Q: The target is a PqqD family protein from unclassified Raineyella, possibly just one domain of it: MTTTQPRRVTRVEPVDRLELDDGVLLLYDRTVIRLTDLGRAVVEMCEQPLTEAEIAERLAAEFGEPPEGGLLEATHRLVEDLLSGDVLRRAEGRR

The starting binder is a nanobody, numbered sequentially along its chain: EVQLVESGGGLVQTGDSLRLSCAASGSISDYPLVAWFRQAPGKQRELVARVIGPTGKYYADFAKVRFTISRDTAKQTVYLQMSSLRPEDTAVYYCAVSNAFEKYWGQGTQVTVSS

Folding the sequences together gives this model.
Amino acid sequence: MTTTQPRRVTRVEPVDRLELDDGVLLLYDRTVIRLTDLGRAVVEMCEQPLTEAEIAERLAAEFGEPPEGGLLEATHRLVEDLLSGDVLRRAEGRR
Amino acid sequence: EVQLVESGGGLVQTGDSLRLSCAASGSISDYPLVAWFRQAPGKQRELVARVIGPTGKYYADFAKVRFTISRDTAKQTVYLQMSSLRPEDTAVYYCAVSNAFEKYWGQGTQVTVSS
Repeated sequence: MTTTQPRRVTRVEPVDRLELDDGVLLLYDRTVIRLTDLGRAVVEMCEQPLTEAEIAERLAAEFGEPPEGGLLEATHRLVEDLLSGDVLRRAEGRR
Repeated sequence: EVQLVESGGGLVQTGDSLRLSCAASGSISDYPLVAWFRQAPGKQRELVARVIGPTGKYYADFAKVRFTISRDTAKQTVYLQMSSLRPEDTAVYYCAVSNAFEKYWGQGTQVTVSS
């Protein structure tokens, strides 16, 4: 039975990383992925599984506080892109 | 990919106001983070202001009272309203947009504030 709890995402651990002036390179088994500082921030906070609402809250604390929402929509886009890039994965438990 | 073109810079006097504009060639709603940076001669580039999403604004200490960042997604434009300008605000001002994978910069617009 699928729960009604929000989906969580967690980072896919790279085998290595290289710091750049304006981001990071992540090395995976068969790919190298470049992230901006914004992408790095999202991936780094997802060391443990987080919901999009939790990610948005942390982004607000780091980048400024949006009282009206809208940041959740931006966060959704960031998370979807990072999922597509295989740098985040779903951590819903039962797959 | 998006191109960014800054405008609105120029030579002004201490106490003047300027509005910088940054026109994007595509949808800036694809870039959750927009920002203005500046670089004075001989100094490192420094953040002036950024906004994440529609309302999450942050300002450097020197800008908190005097500068306002905004964006107009209908016009694909980012603005920096500057008031009470001082000679130390003299710099090239750069617009930037970012998502998780891509960051784009404008070519910069010069602001020169004379005493």

A: All structures and binding effects here are computed, and none has been measured.

Q: The first trial is L33->P in the binder's CDR1, where the leucine rests against target F63. Is this variant worth pursuing for binding?

A: No, it is predicted to bind far worse. Proline makes no lasting contact, binder P32 loses target L78, and binder R50 loses its hydrogen bond to target E62's backbone. The shorter, rigid residue probably both removes a hydrophobic contact and disturbs its neighbors.

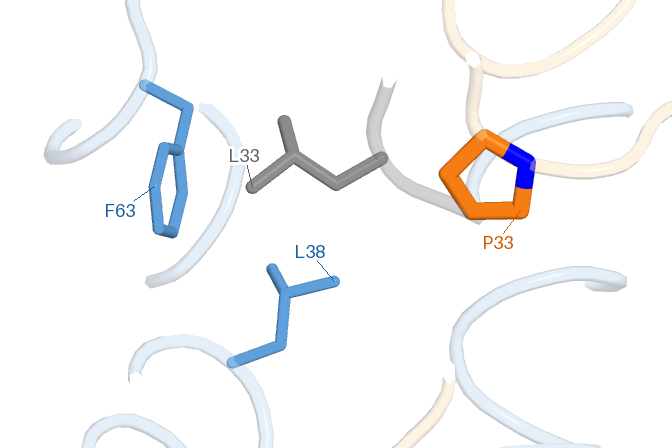
L33->P near target L38 and F63, with the old side chain gray, the new one orange and target residues blue. These views use one predicted model apiece and draw its polar contacts as dashes; some don't hold up in repeat predictions, and the text doesn't count them.

Q: In I52->K/G53->S/N99->S, CDR2's I52 lies against target L59 and L71, G53 grazes target A74, and the backbone of CDR3's N99 hydrogen-bonds to target T36. Evaluate the effect on affinity.

A: Predicted affinity drops sharply, and no reliable binding arrangement emerges. Placing a charged lysine among leucines is a plausible cause, though the three edits cannot be separated.

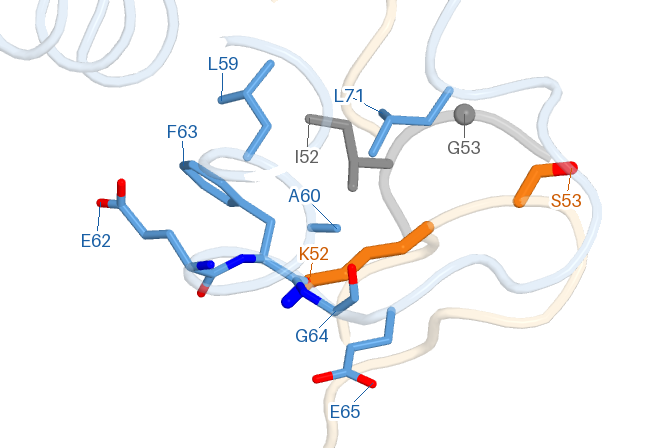
I52->K and G53->S overlaid on the incumbent's pose, near target L59, F63 and L71.

Q: Next is P32->I/P54->W/N99->S. Binder P32 touches target L78, P54 touches target G70, and N99 has its backbone bond to target T36. How would you describe the impact on binding?

A: Strongly negative, in the prediction. Isoleucine reaches target L38, A74 and L78, tryptophan stays on G70, and serine keeps the backbone bond. These contacts don't explain the loss, but removing two prolines may loosen the binder's loops.

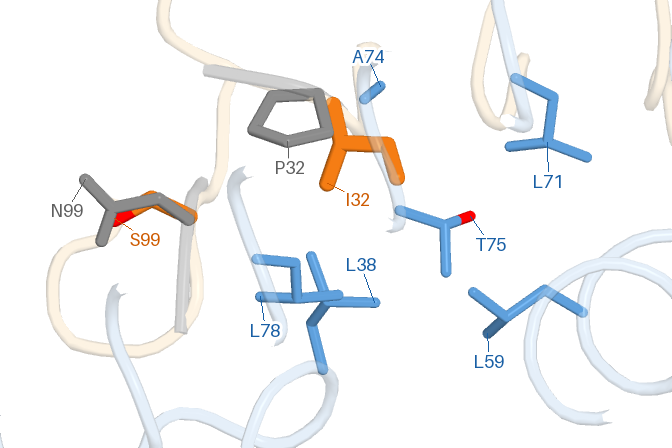
P32->I and N99->S, with target L38, A74 and L78.

Q: What about N99->P alone, at the residue whose backbone bonds to target T36? Is it worth pursuing?

A: No, modelled binding is far weaker, and the binder finds no convincing placement. Proline has no backbone NH and restricts the chain's angles, either of which could spoil CDR3's pairing with the end of the target's strand.

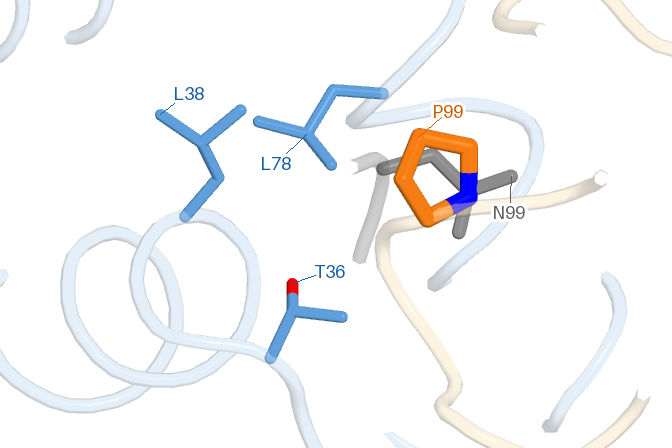
N99->P beside target T36, L38 and L78.

Q: G53->L replaces the CDR2 glycine that only brushes target A74. Evaluate its effect on affinity.

A: Computed affinity decreases greatly. Leucine merely skims target G70, L71 and A74, so its bulk buys no real packing. The loop may need a backbone shape that glycine adopts more easily.

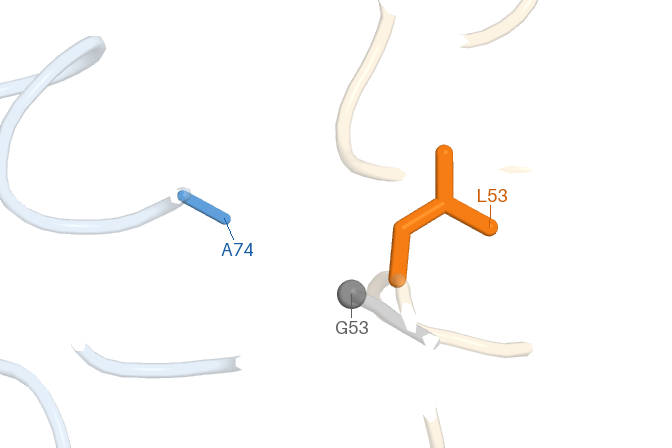
G53->L next to target A74.

Q: Binder A100 makes two hydrogen bonds to target T36 through its backbone, one of them backbone to backbone, and it touches target L82. How would you describe the impact of A100->G?

A: Very negative, most likely, as the prediction yields no dependable complex. Glycine could form the same bonds, but it lacks the methyl group and is more flexible. Alanine probably both fills a small hydrophobic space and steadies this stretch of CDR3.

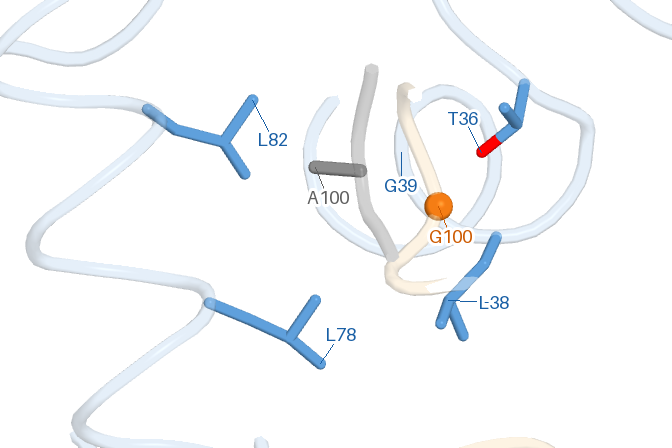
A100->G superimposed on the incumbent's pose, with target T36, L78 and L82.

Q: Consider I52->F/G56->R/F101->L. Binder I52 contacts target L59 and L71, G56 is just within reach of target E65, and CDR3's F101 covers target I33, L35, D81 and L82. Is this worth pursuing?

A: No, it is expected to bind much worse. F52 spreads over target L38, L59, F63, L71 and L78, R56 meets E65, and binder P54 gains L71. However, L101 retains only target D81, and binder R50 loses its bond to E62. Giving up the ring that spans strand and helix may be costly, although no edit is isolated.

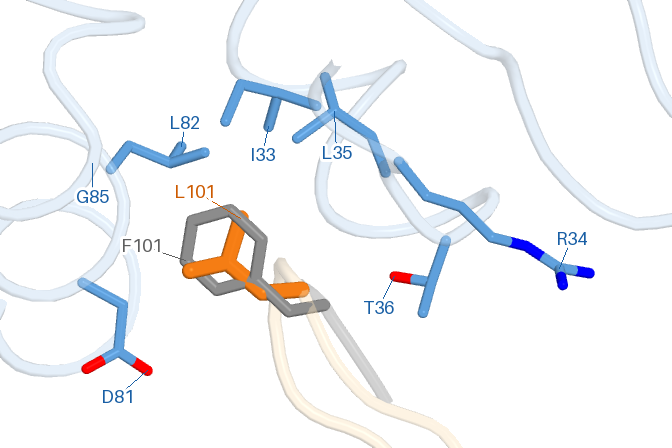
F101->L among target I33, L35, D81 and L82.

Q: G53->F/Y58->F changes two CDR2 residues with only glancing contacts, to target A74 and F63 respectively. Evaluate the effect on affinity.

A: Predicted affinity falls steeply. F53 only brushes target G70, A74 and R77, F58 only brushes F63 and G64, and binder R50 again loses its bond to E62. This fits the poor result for leucine at 53, though the tyrosine's lost hydroxyl could also matter.

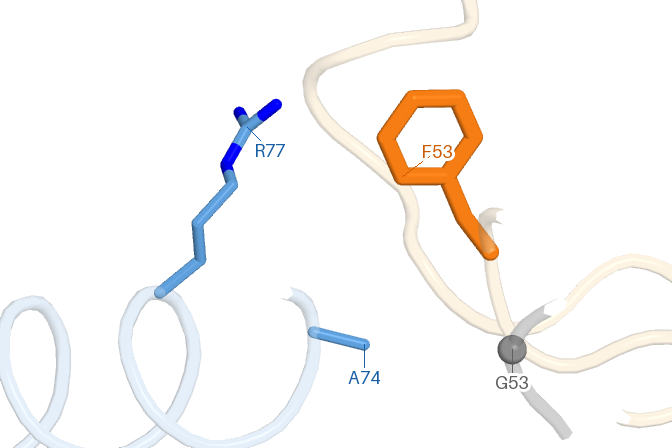
G53->F near target A74 and R77.

Q: CDR2's R50 leans on target F63 and hydrogen-bonds to the backbone of target E62. How would you describe the impact of R50->K?

A: Positive, according to the prediction, and this variant becomes the incumbent. Lysine keeps the F63 contact and forms a salt bridge with E62, while binder Y58 now settles against F63 too. The slimmer side chain may leave more room around that ring while still offering a positive charge to the glutamate.

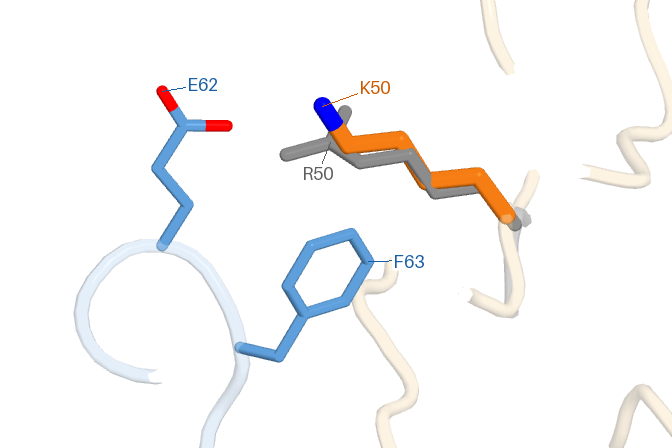
R50->K with target E62 and F63.

Q: With K50 in place, binder I52 touches target L59, F63 and L71, and F101 still covers target I33, L35, D81 and L82. Is I52->M/F101->A worth pursuing?

A: No, it is predicted to bind worse. Methionine contacts target L38, F63, L71, A74 and L78, but alanine hardly reaches R34, L35 and T36, and binder S98 loses its hydrogen bond to T36. As in the variant with leucine at 101, wider contact from 52 seems not to make up for the missing ring.

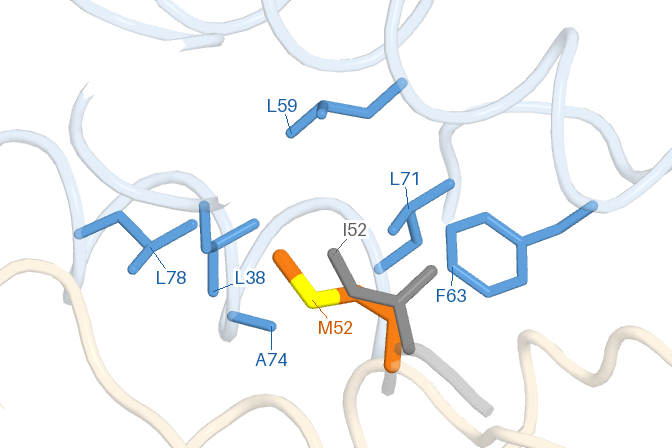
I52->M among target L38, L59, F63, L71, A74 and L78.

Q: In P32->R/L33->P/K57->S, binder P32 sits on target L78, L33 now sits on target L38, and CDR2's K57 grazes target F63. Evaluate the effect on affinity.

A: Modelled affinity decreases greatly, with no trustworthy docking arrangement. L33->P was already damaging alone and could be enough here. Arginine at 32 would also bring a charge to a hydrophobic surface.

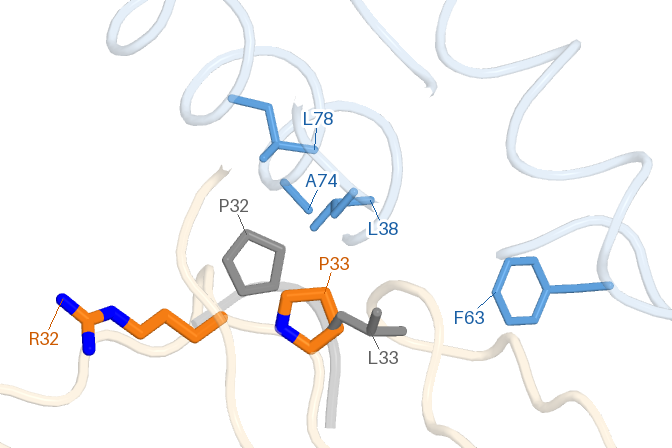
P32->R and L33->P laid over the incumbent's pose, near target L38, F63 and L78.

Q: Y58->E/N99->A replaces the binder's tyrosine against target F63 and its asparagine with the backbone bond to target T36. How would you describe the impact?

A: Negative, the prediction suggests. E58 still touches F63 and A99 keeps the bond, which needs no particular side chain. Binder F101 gains target G85 and V87, while binder L33 loses L38. Glutamate may be a poorer partner for F63 than an aromatic ring, but either edit could be responsible.

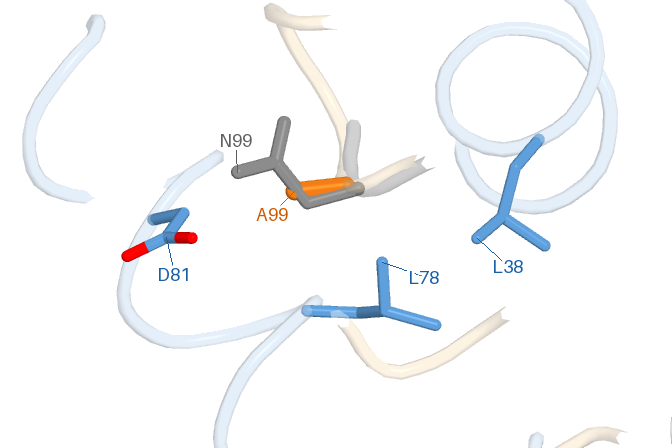
N99->A near target L38, L78 and D81.

Q: G56->N/E102->D alters two marginal contacts: CDR2's G56 with target F63, and CDR3's E102 with target T36. Is it worth pursuing?

A: Yes, it is predicted to bind better, and both edits join K50 in the incumbent. N56 hydrogen-bonds to the backbones of target P66 and E68 and lies against E68, while D102 remains marginal. The new hold on the target's loop is the likelier explanation, though neither edit is tried alone.

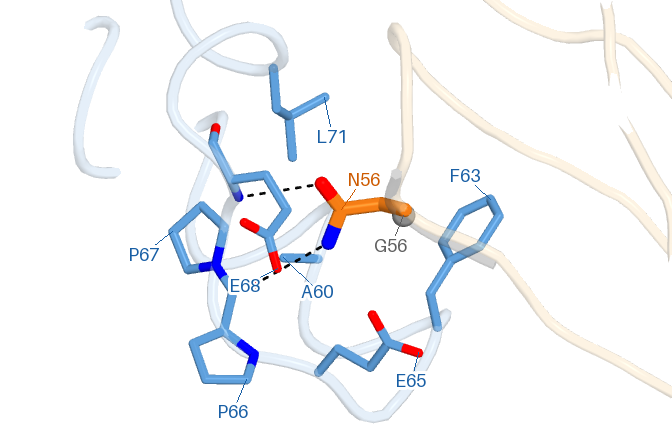
G56->N beside target F63, P66 and E68.

Q: Now take K50->R/I52->F. In this incumbent, binder K50 touches target F63 without the salt bridge, and I52 touches target L59, F63 and L71. Evaluate the effect on affinity.

A: Expected affinity drops a long way. R50 touches F63 and bonds to its backbone, while F52 contacts target L38, L59, L71 and A74. Binder N56 trades its P66 bond for one to target G64 and picks up A60, P54 leaves G70, and Y58 leaves F63. The two larger side chains may push CDR2 out of position, and arginine already compared poorly with lysine.

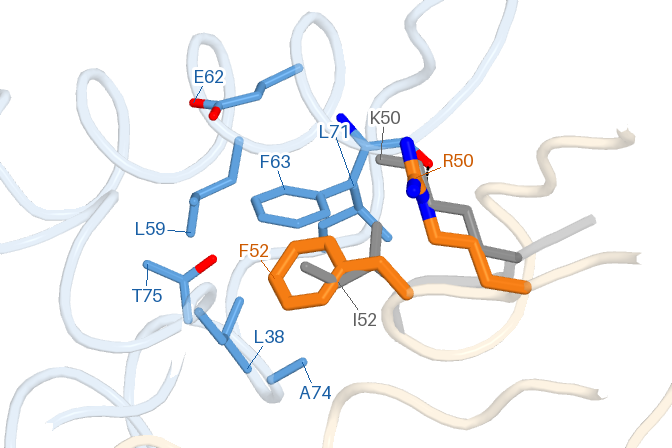
K50->R and I52->F, with target L38, L59, F63 and L71.

Q: In I28->L/N56->T/S98->E, CDR1's I28 has no stable target contact, N56 bonds to the backbones of target P66 and E68, and CDR3's S98 hydrogen-bonds to target T36. How would you describe the impact?

A: Positive, as predicted, so all three edits carry into the incumbent. L28 still has no regular partner. T56 rests on target F63 and hydrogen-bonds to E68, as binder T55 now does too. E98 keeps the T36 bond, lies against T36 and L38, and adds bonds to the backbones of target D37 and L38. A carboxylate suits the free NH groups at the start of a helix, and threonine offers both a methyl and a hydroxyl, so either could drive the gain.

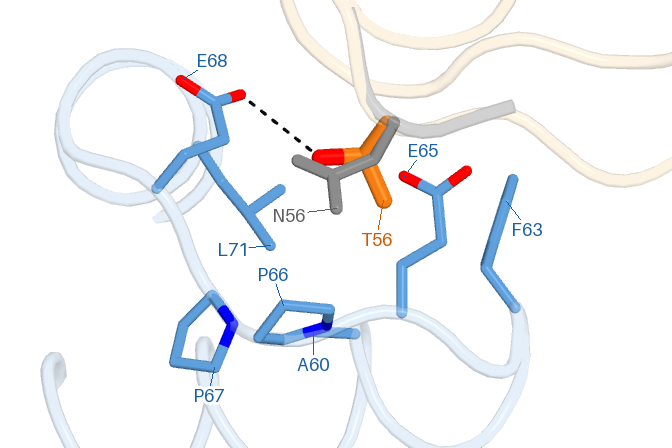
N56->T near target F63, P66 and E68.

Q: CDR1's S29 has a backbone hydrogen bond to target R77, and binder T56 engages target F63 and E68. Is S29->T/T56->K worth pursuing?

A: No, its computed binding is far weaker. T29 keeps the bond. K56 touches target F63, E68 and L71, forms a salt bridge with E65 and bonds to P66's backbone. Binder K50 regains its E62 salt bridge, while L33 loses F63. The mostly richer contacts don't explain the drop, and they show that added salt bridges need not help.

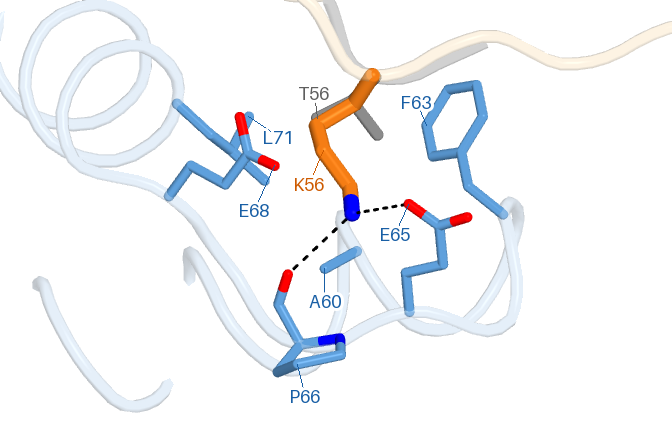
T56->K with target F63, E65, P66 and E68.

Q: P32->F/G53->L enlarges the binder's proline on target L78 and its glycine that skims target G70 and A74. Evaluate the effect on affinity.

A: Predicted affinity decreases heavily. F32 reaches target L38, F63, L71, A74 and L78, while L53 only grazes G70, A74 and R77. The binder shifts, its L33 losing target L38 and F63 and its I52 losing L59. The ring appears to displace existing packing, and G53->L was already harmful alone.

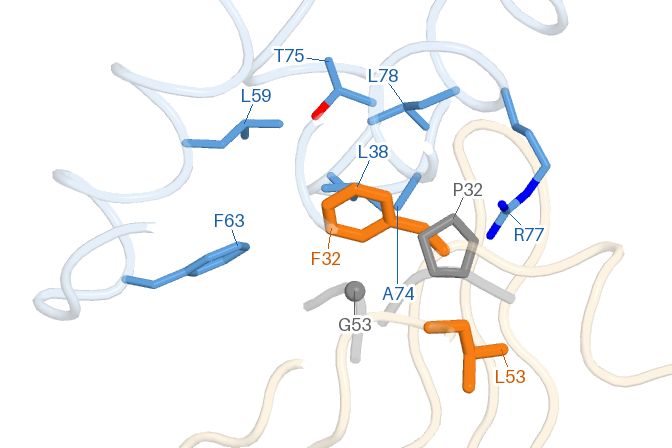
P32->F and G53->L among target L38, F63, A74 and L78.

Q: In T56->D/N99->F/F101->L, binder T56 contacts target F63 and E68, N99 bonds through its backbone to target T36, and F101 covers target I33, L35, D81 and L82. How would you describe the impact?

A: Severely negative in the prediction, which gives no credible bound position. Aspartate may be repelled by target E65 and E68, phenylalanine may crowd position 99, and leucine shrinks the anchor at 101. Their shares are unknown.

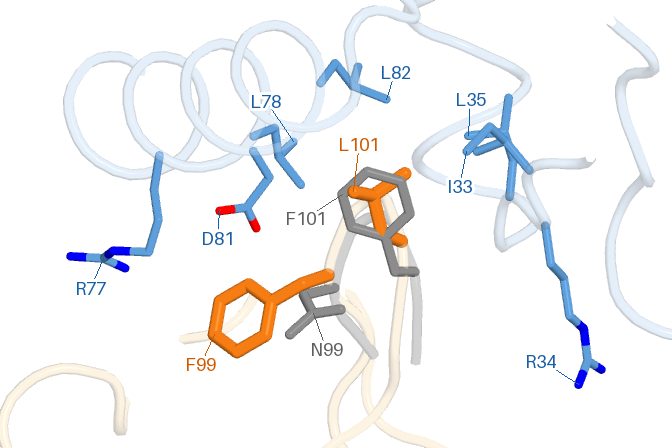
N99->F and F101->L near target I33, L35, D81 and L82.

Q: Which design comes out best overall?

A: The one carrying I28->L/R50->K/G56->T/S98->E/E102->D relative to the start. It is predicted to bind far better than the starting nanobody, with a confidently modelled interface: EVQLVESGGGLVQTGDSLRLSCAASGSLSDYPLVAWFRQAPGKQRELVAKVIGPTTKYYADFAKVRFTISRDTAKQTVYLQMSSLRPEDTAVYYCAVENAFDKYWGQGTQVTVSS

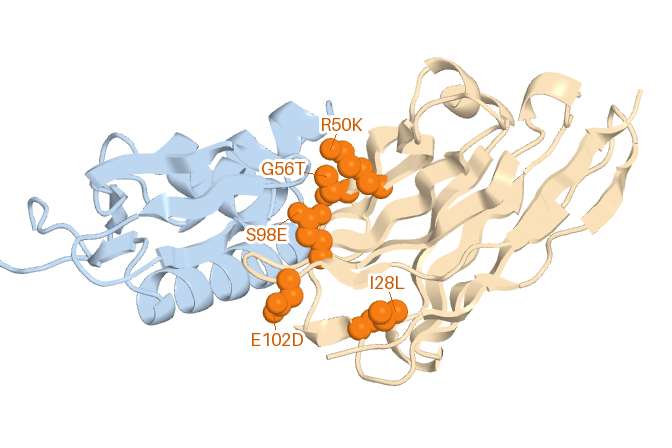
The whole final complex, with the target pale blue, the binder pale orange and side chains that differ from the start as orange spheres.

Q: What does this target want from a binder?

A: The predictions favor a CDR3 that holds target T36 through the backbones of binder 99 and 100, with asparagine retained at 99 and alanine at 100. On either side, they favor a glutamate at 98 capping the helix at target D37 and L38, and a phenylalanine at 101 covering target I33, L35, D81 and L82.

On the helices, they favor moderate hydrophobic residues: binder P32 on target L78, L33 on L38 and F63, I52 on L59, F63 and L71, and P54 on G70. Binder K50 and Y58 flank target F63, and small, neutral polar residues, T55 and T56, bond to target E68.

The predictions argue against proline at binder 33 or 99, glycine at 100, a bulky residue at 53, and arginine in place of lysine at 50. Variants with larger residues at 32 or 52, a charge at 56 or a smaller residue at 101 also fare worse, though always alongside other edits. Extra contacts seem worth little when they disturb the packing already in place.